Q: The target is a phage protein from Nitrososphaerota, possibly a single domain of it.

Its sequence is: MVSTKLTNKQVTIDEKQVTLDDWVIERFREKLKKASVIANRLGKPIVLYRKTLEESECAGEEEVATLVNERYALVQVYTHGGFIPLSFQQQHVFSLNEFPTWMMKRSRELVLQCIEAMDD

The starting design, a 67-residue minibinder, is: MSESLESAFKVLDYYVVSGSKNDPIDFDDEEIESDIKKAYDSLSDEDKPLYEKLIIGAREARRMFRQ

Predicted starting complex, target first:
């Protein structure tokens, strides 16, 4: 019987303990690690995403995730509106060990929210 | 949710984060779409319609990242 690899041809013997679901998170972790080296060498944080949370005629909230260097990433929520300048409402610091998992959970939350909105 | 459907859902979680504006990170759209298809094809006939709904939700969630 010929055994086929689980999800893609990139799985090596060193990764044979990695299941299908672990493969996805580890692949994302590797991409973020490579990007963190670049951010560190350039001294230039990399914005990973910018998402509008709330938007009205005169006010809004924006969530920004930034890969700062090889050690940590930031998730910040900014508010803006009226004549008042932008200010931080919250800031979360994640180690690069924690951050890929956090981003994947954040994605899951948004998918489920979108599905719930469709089922109204 | 079954273990296989949960694993397939994680592929969609990755698909969603890949829609972010993150120029330095090289996401391969063709590879991601191939992973989604492989995950779908591996599901039971009972789980396939559920996954189709999840794909629609993931597509919408990904659009919200891209603004």
């Amino acid at each position: 019987m010929v055994s086929t690899k689980l999800t893609n041809k990139q799985v090596t013997i060193d990764e044979k303990q990695v299941t299908l679901d672990d493969w996805v998170i580890e692949r994302f972790r590797e991409k973020l690690k490579k990007a963190s080296v670049i951010a560190n060498r350039l001294g230039k944080p990399i914005v990973l995403y910018r998402k509008t949370l709330e938007e009205s005629e005169c006010a809004g909230e924006e969530e920004v995730a930034t890969l700062v260097n090889e050690r940590y990433a930031l998730v910040q929520v900014y508010t803006h509106g009226g004549f008042i300048p932008l200010s931080f409402q919250q800031q979360h610091v994640f180690s690069l060990n924690e951050f890929p998992t956090w981003m994947m959970k954040r994605s899951r939350e948004l998918v489920l929210q979108c599905i719930e909105a469709m089922d109204d | 949710m079954s273990e296989s459907l949960e694993s397939a859902f994680k592929v969609l979680d990755y698909y969603v984060v890949s829609g972010s504006k993150n120029d330095p990170i090289d996401f391969d759209d063709e590879e991601i779409e191939s992973d989604i298809k492989k995950a779908y094809d591996s599901l039971s006939d009972e789980d396939k319609p559920l996954y189709e709904k999840l794909i629609i939700g993931a597509r919408e969630a990904r659009r919200m990242f891209r603004q």

Where is the site?

A: It is a mostly helical surface bordered by a strand. Binder helix 1 lies against target V24, F28 and R108, the following loop reaches target A35 and I46, helix 2 meets target R27, and helix 3 covers target L110, V111 and I115. All structures here are predictions, and every outcome is computed from them rather than measured.

Q: What does the first step, L54→I, do?

A: It scores far below the starting design, which remains the baseline. L54, in binder helix 3, only grazes target V111 and I115, yet with isoleucine the binder cannot be placed reliably. Isoleucine's branching near the backbone may suit the helix less well, but such light contacts do not explain so large a drop.

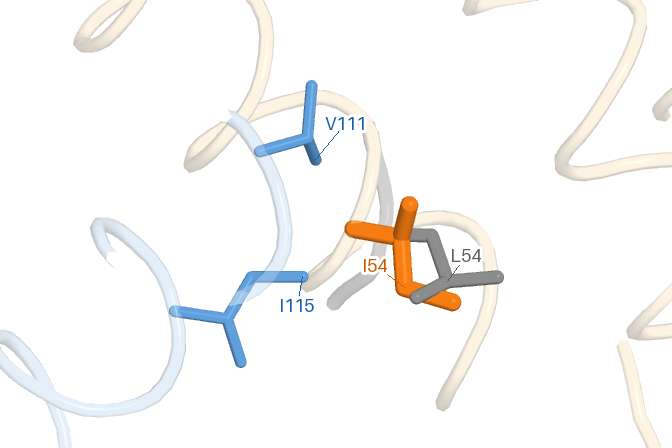
L54→I near target V111 and I115, with the old side chain gray, the new one orange and target residues blue. Only one of the repeated predictions is pictured each time, with dashes for its possible hydrogen bonds; some don't hold up in repeat predictions, and the text doesn't count them.

Q: How does F9→Y fare?

A: It is predicted to be very harmful. F9, in binder helix 1, rests against target R108, V111 and L112, and the variant has no dependable binding mode. Tyrosine adds only a hydroxyl, which suggests that this largely nonpolar patch lacks room or a partner for it.

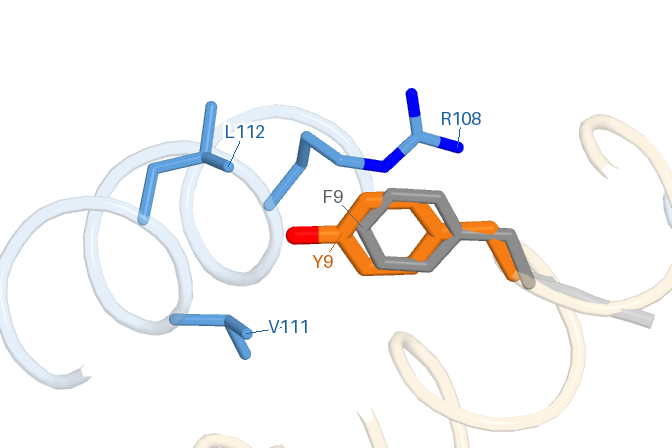
F9→Y beside target R108, V111 and L112.

Q: What about K10→G + S20→G + Q67→R?

A: That design is much less likely to bind, by the model. In the baseline, K10 in helix 1 forms a salt bridge with target D21, loop residue S20 brushes target L48 and Y49, and terminal Q67 hydrogen-bonds to the backbone of target R50. The variant's placement is uncertain. Losing a salt bridge and loosening a helix with glycine could both matter, but no mutation is isolated.

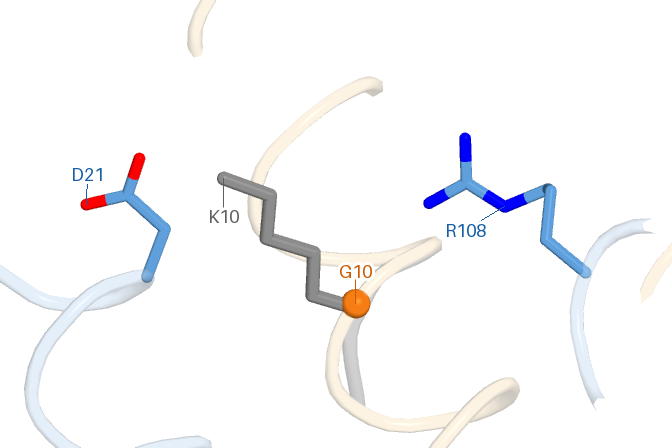
K10→G near target D21 and R108, with the variant overlaid on the earlier pose.

Q: And S20→I?

A: It scores above the baseline and takes its place. Where serine only skims the target's strand, isoleucine packs against target L48, so a larger nonpolar side chain probably anchors the loop better. Elsewhere, binder P24 gains contact with target A35, while binder D13 loses a backbone hydrogen bond with target S107.

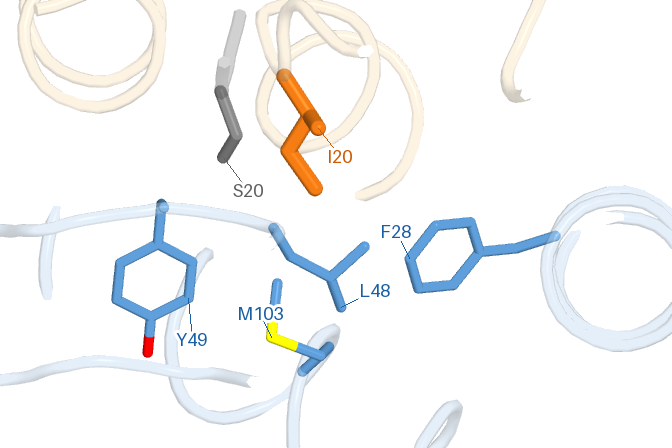
S20→I among target F28, L48, Y49 and M103.

Q: With I20 in place, what does K53→P do?

A: The result is expected to be a much weaker binder. K53, in binder helix 3, lies against target I115 and forms a salt bridge with target D119. With proline, no convincing complex emerges. Proline removes the charge and tends to disrupt helices, and either could contribute.

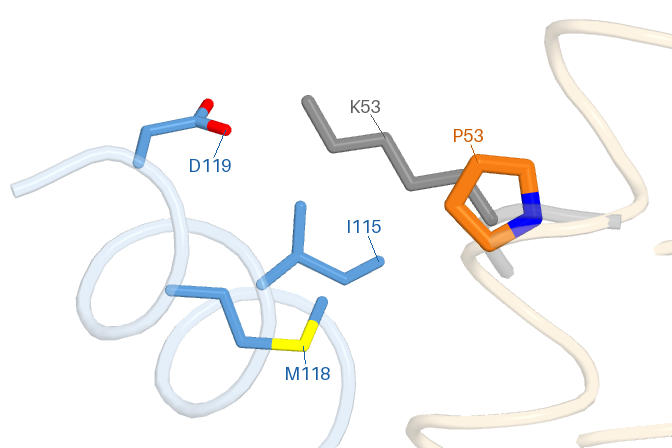
K53→P overlaid on the earlier pose, near target I115, M118 and D119.

Q: How does A58→E compare?

A: It is computed to be strongly unfavorable. A58, also in binder helix 3, lightly touches target V111, and the glutamate variant has no reliable pose. A longer, charged side chain probably fits poorly so close to a hydrophobic surface.

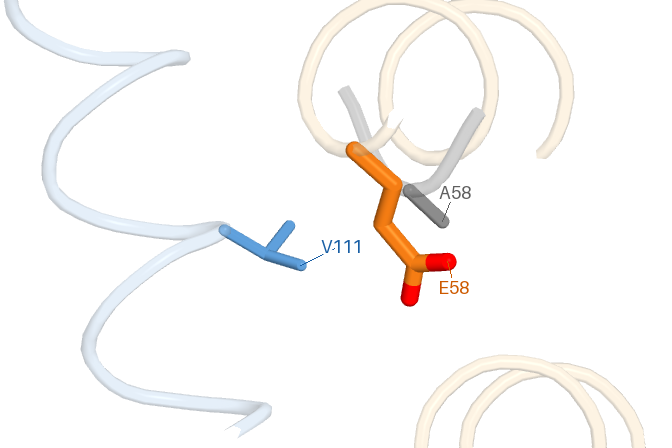
A58→E next to target V111.

Q: What comes of E3→N + K53→M + E60→D?

A: It scores far below the baseline, and the binder docks differently. Binder position 53 leaves target I115 and D119 for V64 and Y78, adding a backbone hydrogen bond with target Q76. Binder position 60, in the same helix, trades target C114 for packing and a hydrogen bond with Q91. Position 3, in helix 1, makes no lasting contact either way. The lost salt bridge may contribute, though the mutations cannot be separated.

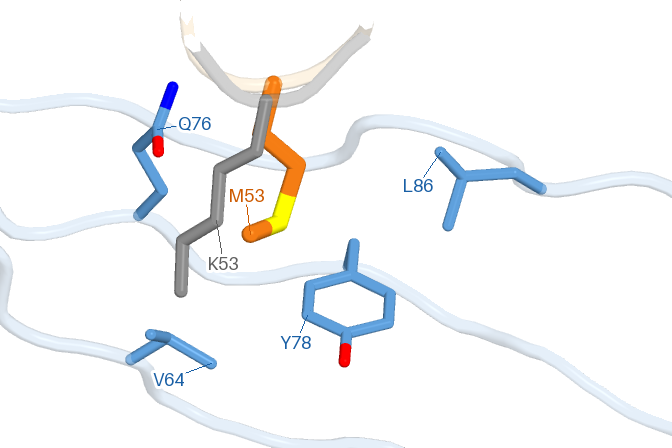
K53→M near target V64, Q76 and Y78, with the old binder overlaid on the new pose.

Q: What is the prediction for V16→L?

A: By the model, binding becomes much less likely. V16, in binder helix 1, sits against target S107, and leucine leaves the docking unresolved. The space there may be too tight for a longer side chain.

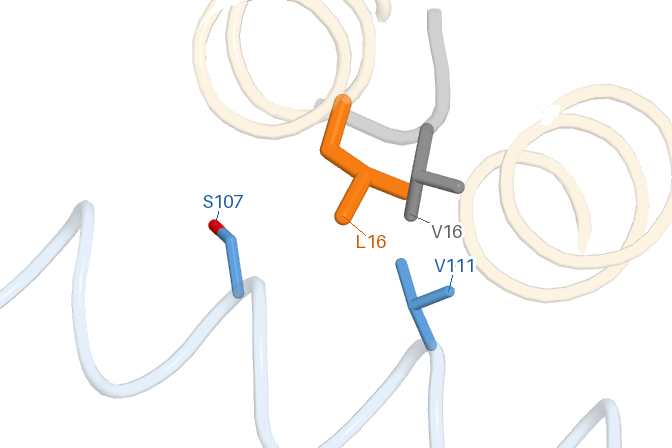
V16→L beside target S107 and V111.

Q: And the step E3→K + F27→Y + E31→D?

A: It scores below the baseline. In the binder's loop, F27 touches target F28 and K31, whereas tyrosine keeps only K31. Binder position 31, in helix 2, retains its salt bridge with target R27, and position 3 still has no stable partner. Binder D13 regains its bond with target S107, but binder N22 loses a hydrogen bond to the backbone of target V47, and binder P24 leaves target A35. The added hydroxyl may unsettle the loop, although it is not tested alone.

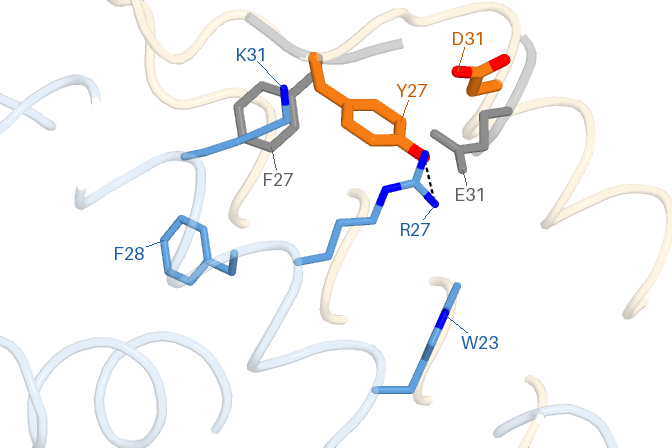
F27→Y + E31→D with target W23, R27, F28 and K31.

Q: What does G57→A do?

A: It is predicted to be harmless, scoring about level with the baseline, and is not carried forward. Glycine in binder helix 3 makes only glancing contacts, while alanine packs against target C114 and I115, and binder K53 picks up target M118. A methyl group apparently fits, but extra contact need not bring a gain.

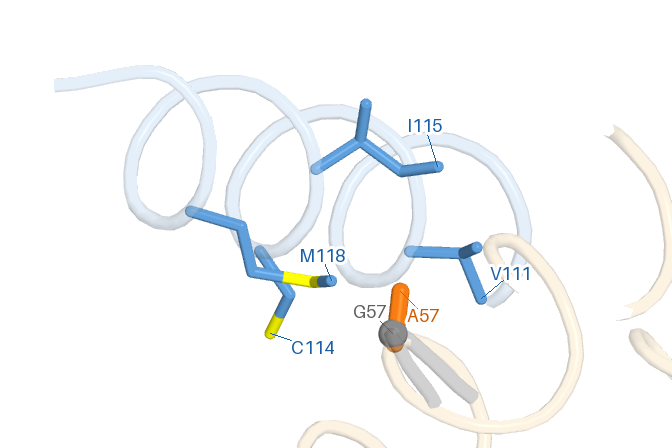
G57→A facing target V111, C114, I115 and M118.

Q: How about I20→P + F27→V + F65→L?

A: This is expected to be a far weaker binder. In the baseline, I20 contacts target L48, F27 contacts target F28 and K31, and F65 in helix 3 contacts target Y49, M103 and L110. The variant cannot be positioned with confidence. Shrinking three hydrophobic side chains together may remove too much packing, and proline may reshape the loop.

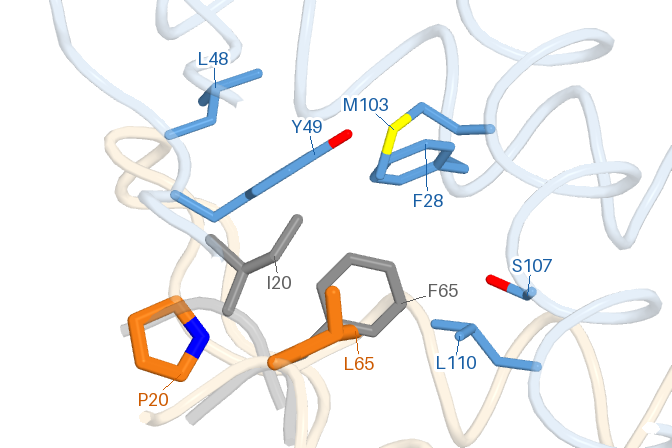
I20→P + F65→L overlaid on the earlier pose, near target L48, Y49, M103 and L110.

Q: What happens with D13→R?

A: The computed effect is strongly unfavorable. D13, in binder helix 1, touches target R108 and forms a salt bridge with it. With arginine there is no trustworthy pose, plausibly because two bulky positive side chains would meet.

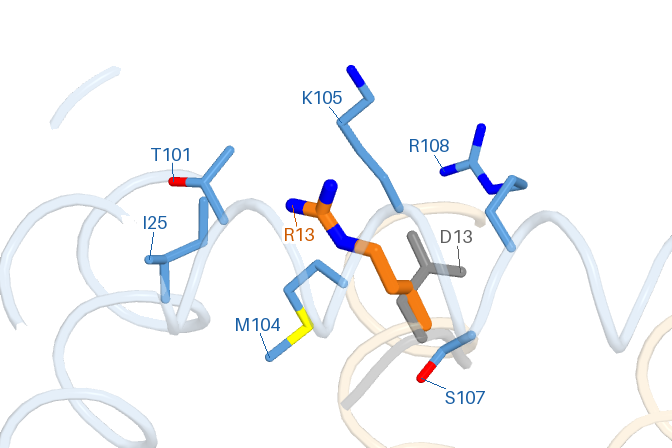
D13→R overlaid on the earlier pose, near target M104, K105, S107 and R108.

Q: And K53→S?

A: It scores far below the baseline. Serine is too short to reproduce lysine's packing against target I115 and has no charge for target D119, and the binder's placement becomes uncertain. Together with the proline and methionine variants, this suggests that a long, positive side chain matters here.

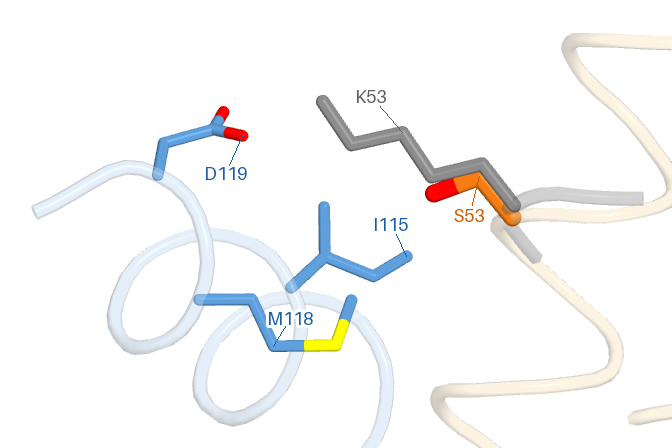
K53→S overlaid on the earlier pose, beside target I115, M118 and D119.

Q: What does D13→L give?

A: It is predicted to be helpful and joins the baseline. Leucine gives up the salt bridge with target R108 but packs against target M104, S107 and R108, so the ion pair appears dispensable. The binder's loop adjusts too: I25 gains target I46, and F27 gains target L32 and A35. Meanwhile, binder P24, D26 and E31 lose their respective links to target A35, K31 and R27.

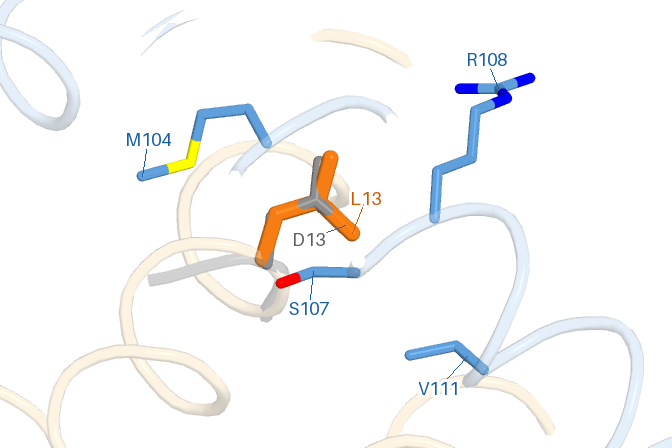
D13→L among target M104, S107, R108 and V111.

Q: From there, how does L13→S + D35→E + F65→L fare?

A: It is expected to be a stronger binder, and all three mutations enter the baseline. Binder S13 replaces leucine's packing with a backbone hydrogen bond to target S107. In helix 2, E35 keeps the contact with target W23 but not aspartate's salt bridge with target R27. Binder L65 holds target Y49 and L110 while losing M103. Elsewhere, binder D29 and E31 engage target R27, the latter by a salt bridge, and binder L54 settles against target I115. The gain may come from this wider adjustment, and no single mutation can take the credit.

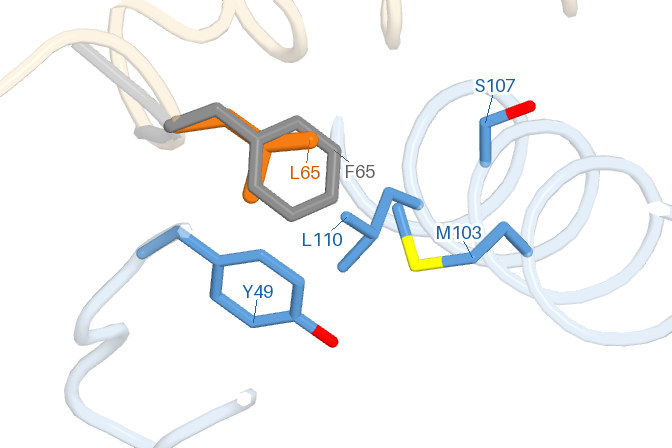
F65→L beside target Y49, M103, S107 and L110.

Q: What about F27→E?

A: It is predicted to be very harmful. Binder F27 nestles among target F28, K31, L32, A35 and L48, whereas glutamate makes no stable contact. The binder's loop also loses the links from N22, P24 and I25 to target V47, I46 and A35, respectively, and a new salt bridge from binder D28 to target R27 does not compensate. The ring probably anchors the loop in a hydrophobic pocket that disfavors a carboxylate.

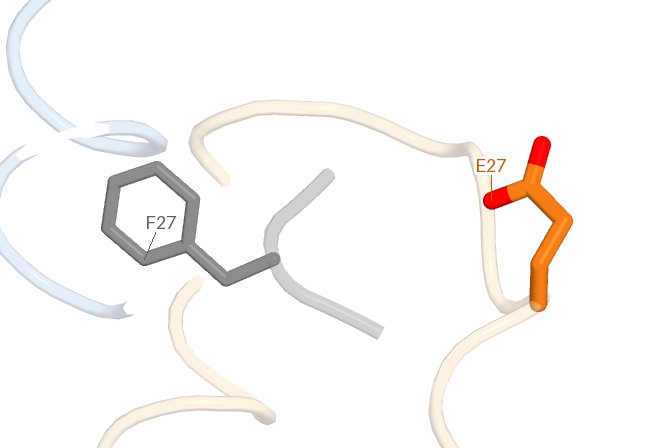
F27→E with the old binder overlaid on the new pose and no target residue near enough to draw.

Q: Which design is best overall?

A: The one carrying D13→S + S20→I + D35→E + F65→L relative to the start. It scores far above the starting design, and its interface is predicted with confidence.

Its sequence is: MSESLESAFKVLSYYVVSGIKNDPIDFDDEEIESEIKKAYDSLSDEDKPLYEKLIIGAREARRMLRQ

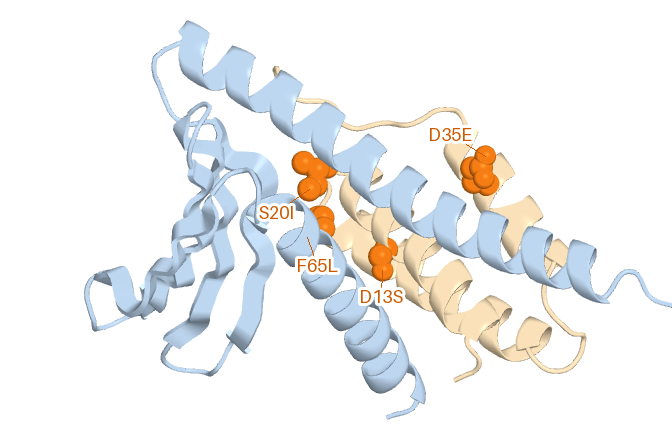
The final complex, with the target pale blue, the binder pale orange and side chains that differ from the start as orange spheres.

Q: What does this target want from a binder?

A: The predictions favor closely fitted hydrophobic side chains: binder F9 against target V111 and L112, V16 against target S107, I20 on target L48, and F27 in the pocket around target F28 and L32. Helix 3 adds L54 at target I115, a small A58 at target V111, and leucine or phenylalanine at 65 against target Y49 and L110.

Around that core, they favor binder K53 paired with target D119, and an uncharged residue, leucine or serine, at binder position 13. The best design also pairs binder E6 with target R108, K10 with target D21, and D29 and E31 with target R27, though none of these is tested alone.

They disfavor a negative charge at binder positions 27 and 58, arginine at 13, and replacing K53. Even the conservative F9→Y, V16→L and L54→I are predicted to weaken binding sharply, so shape appears to matter as much as hydrophobicity.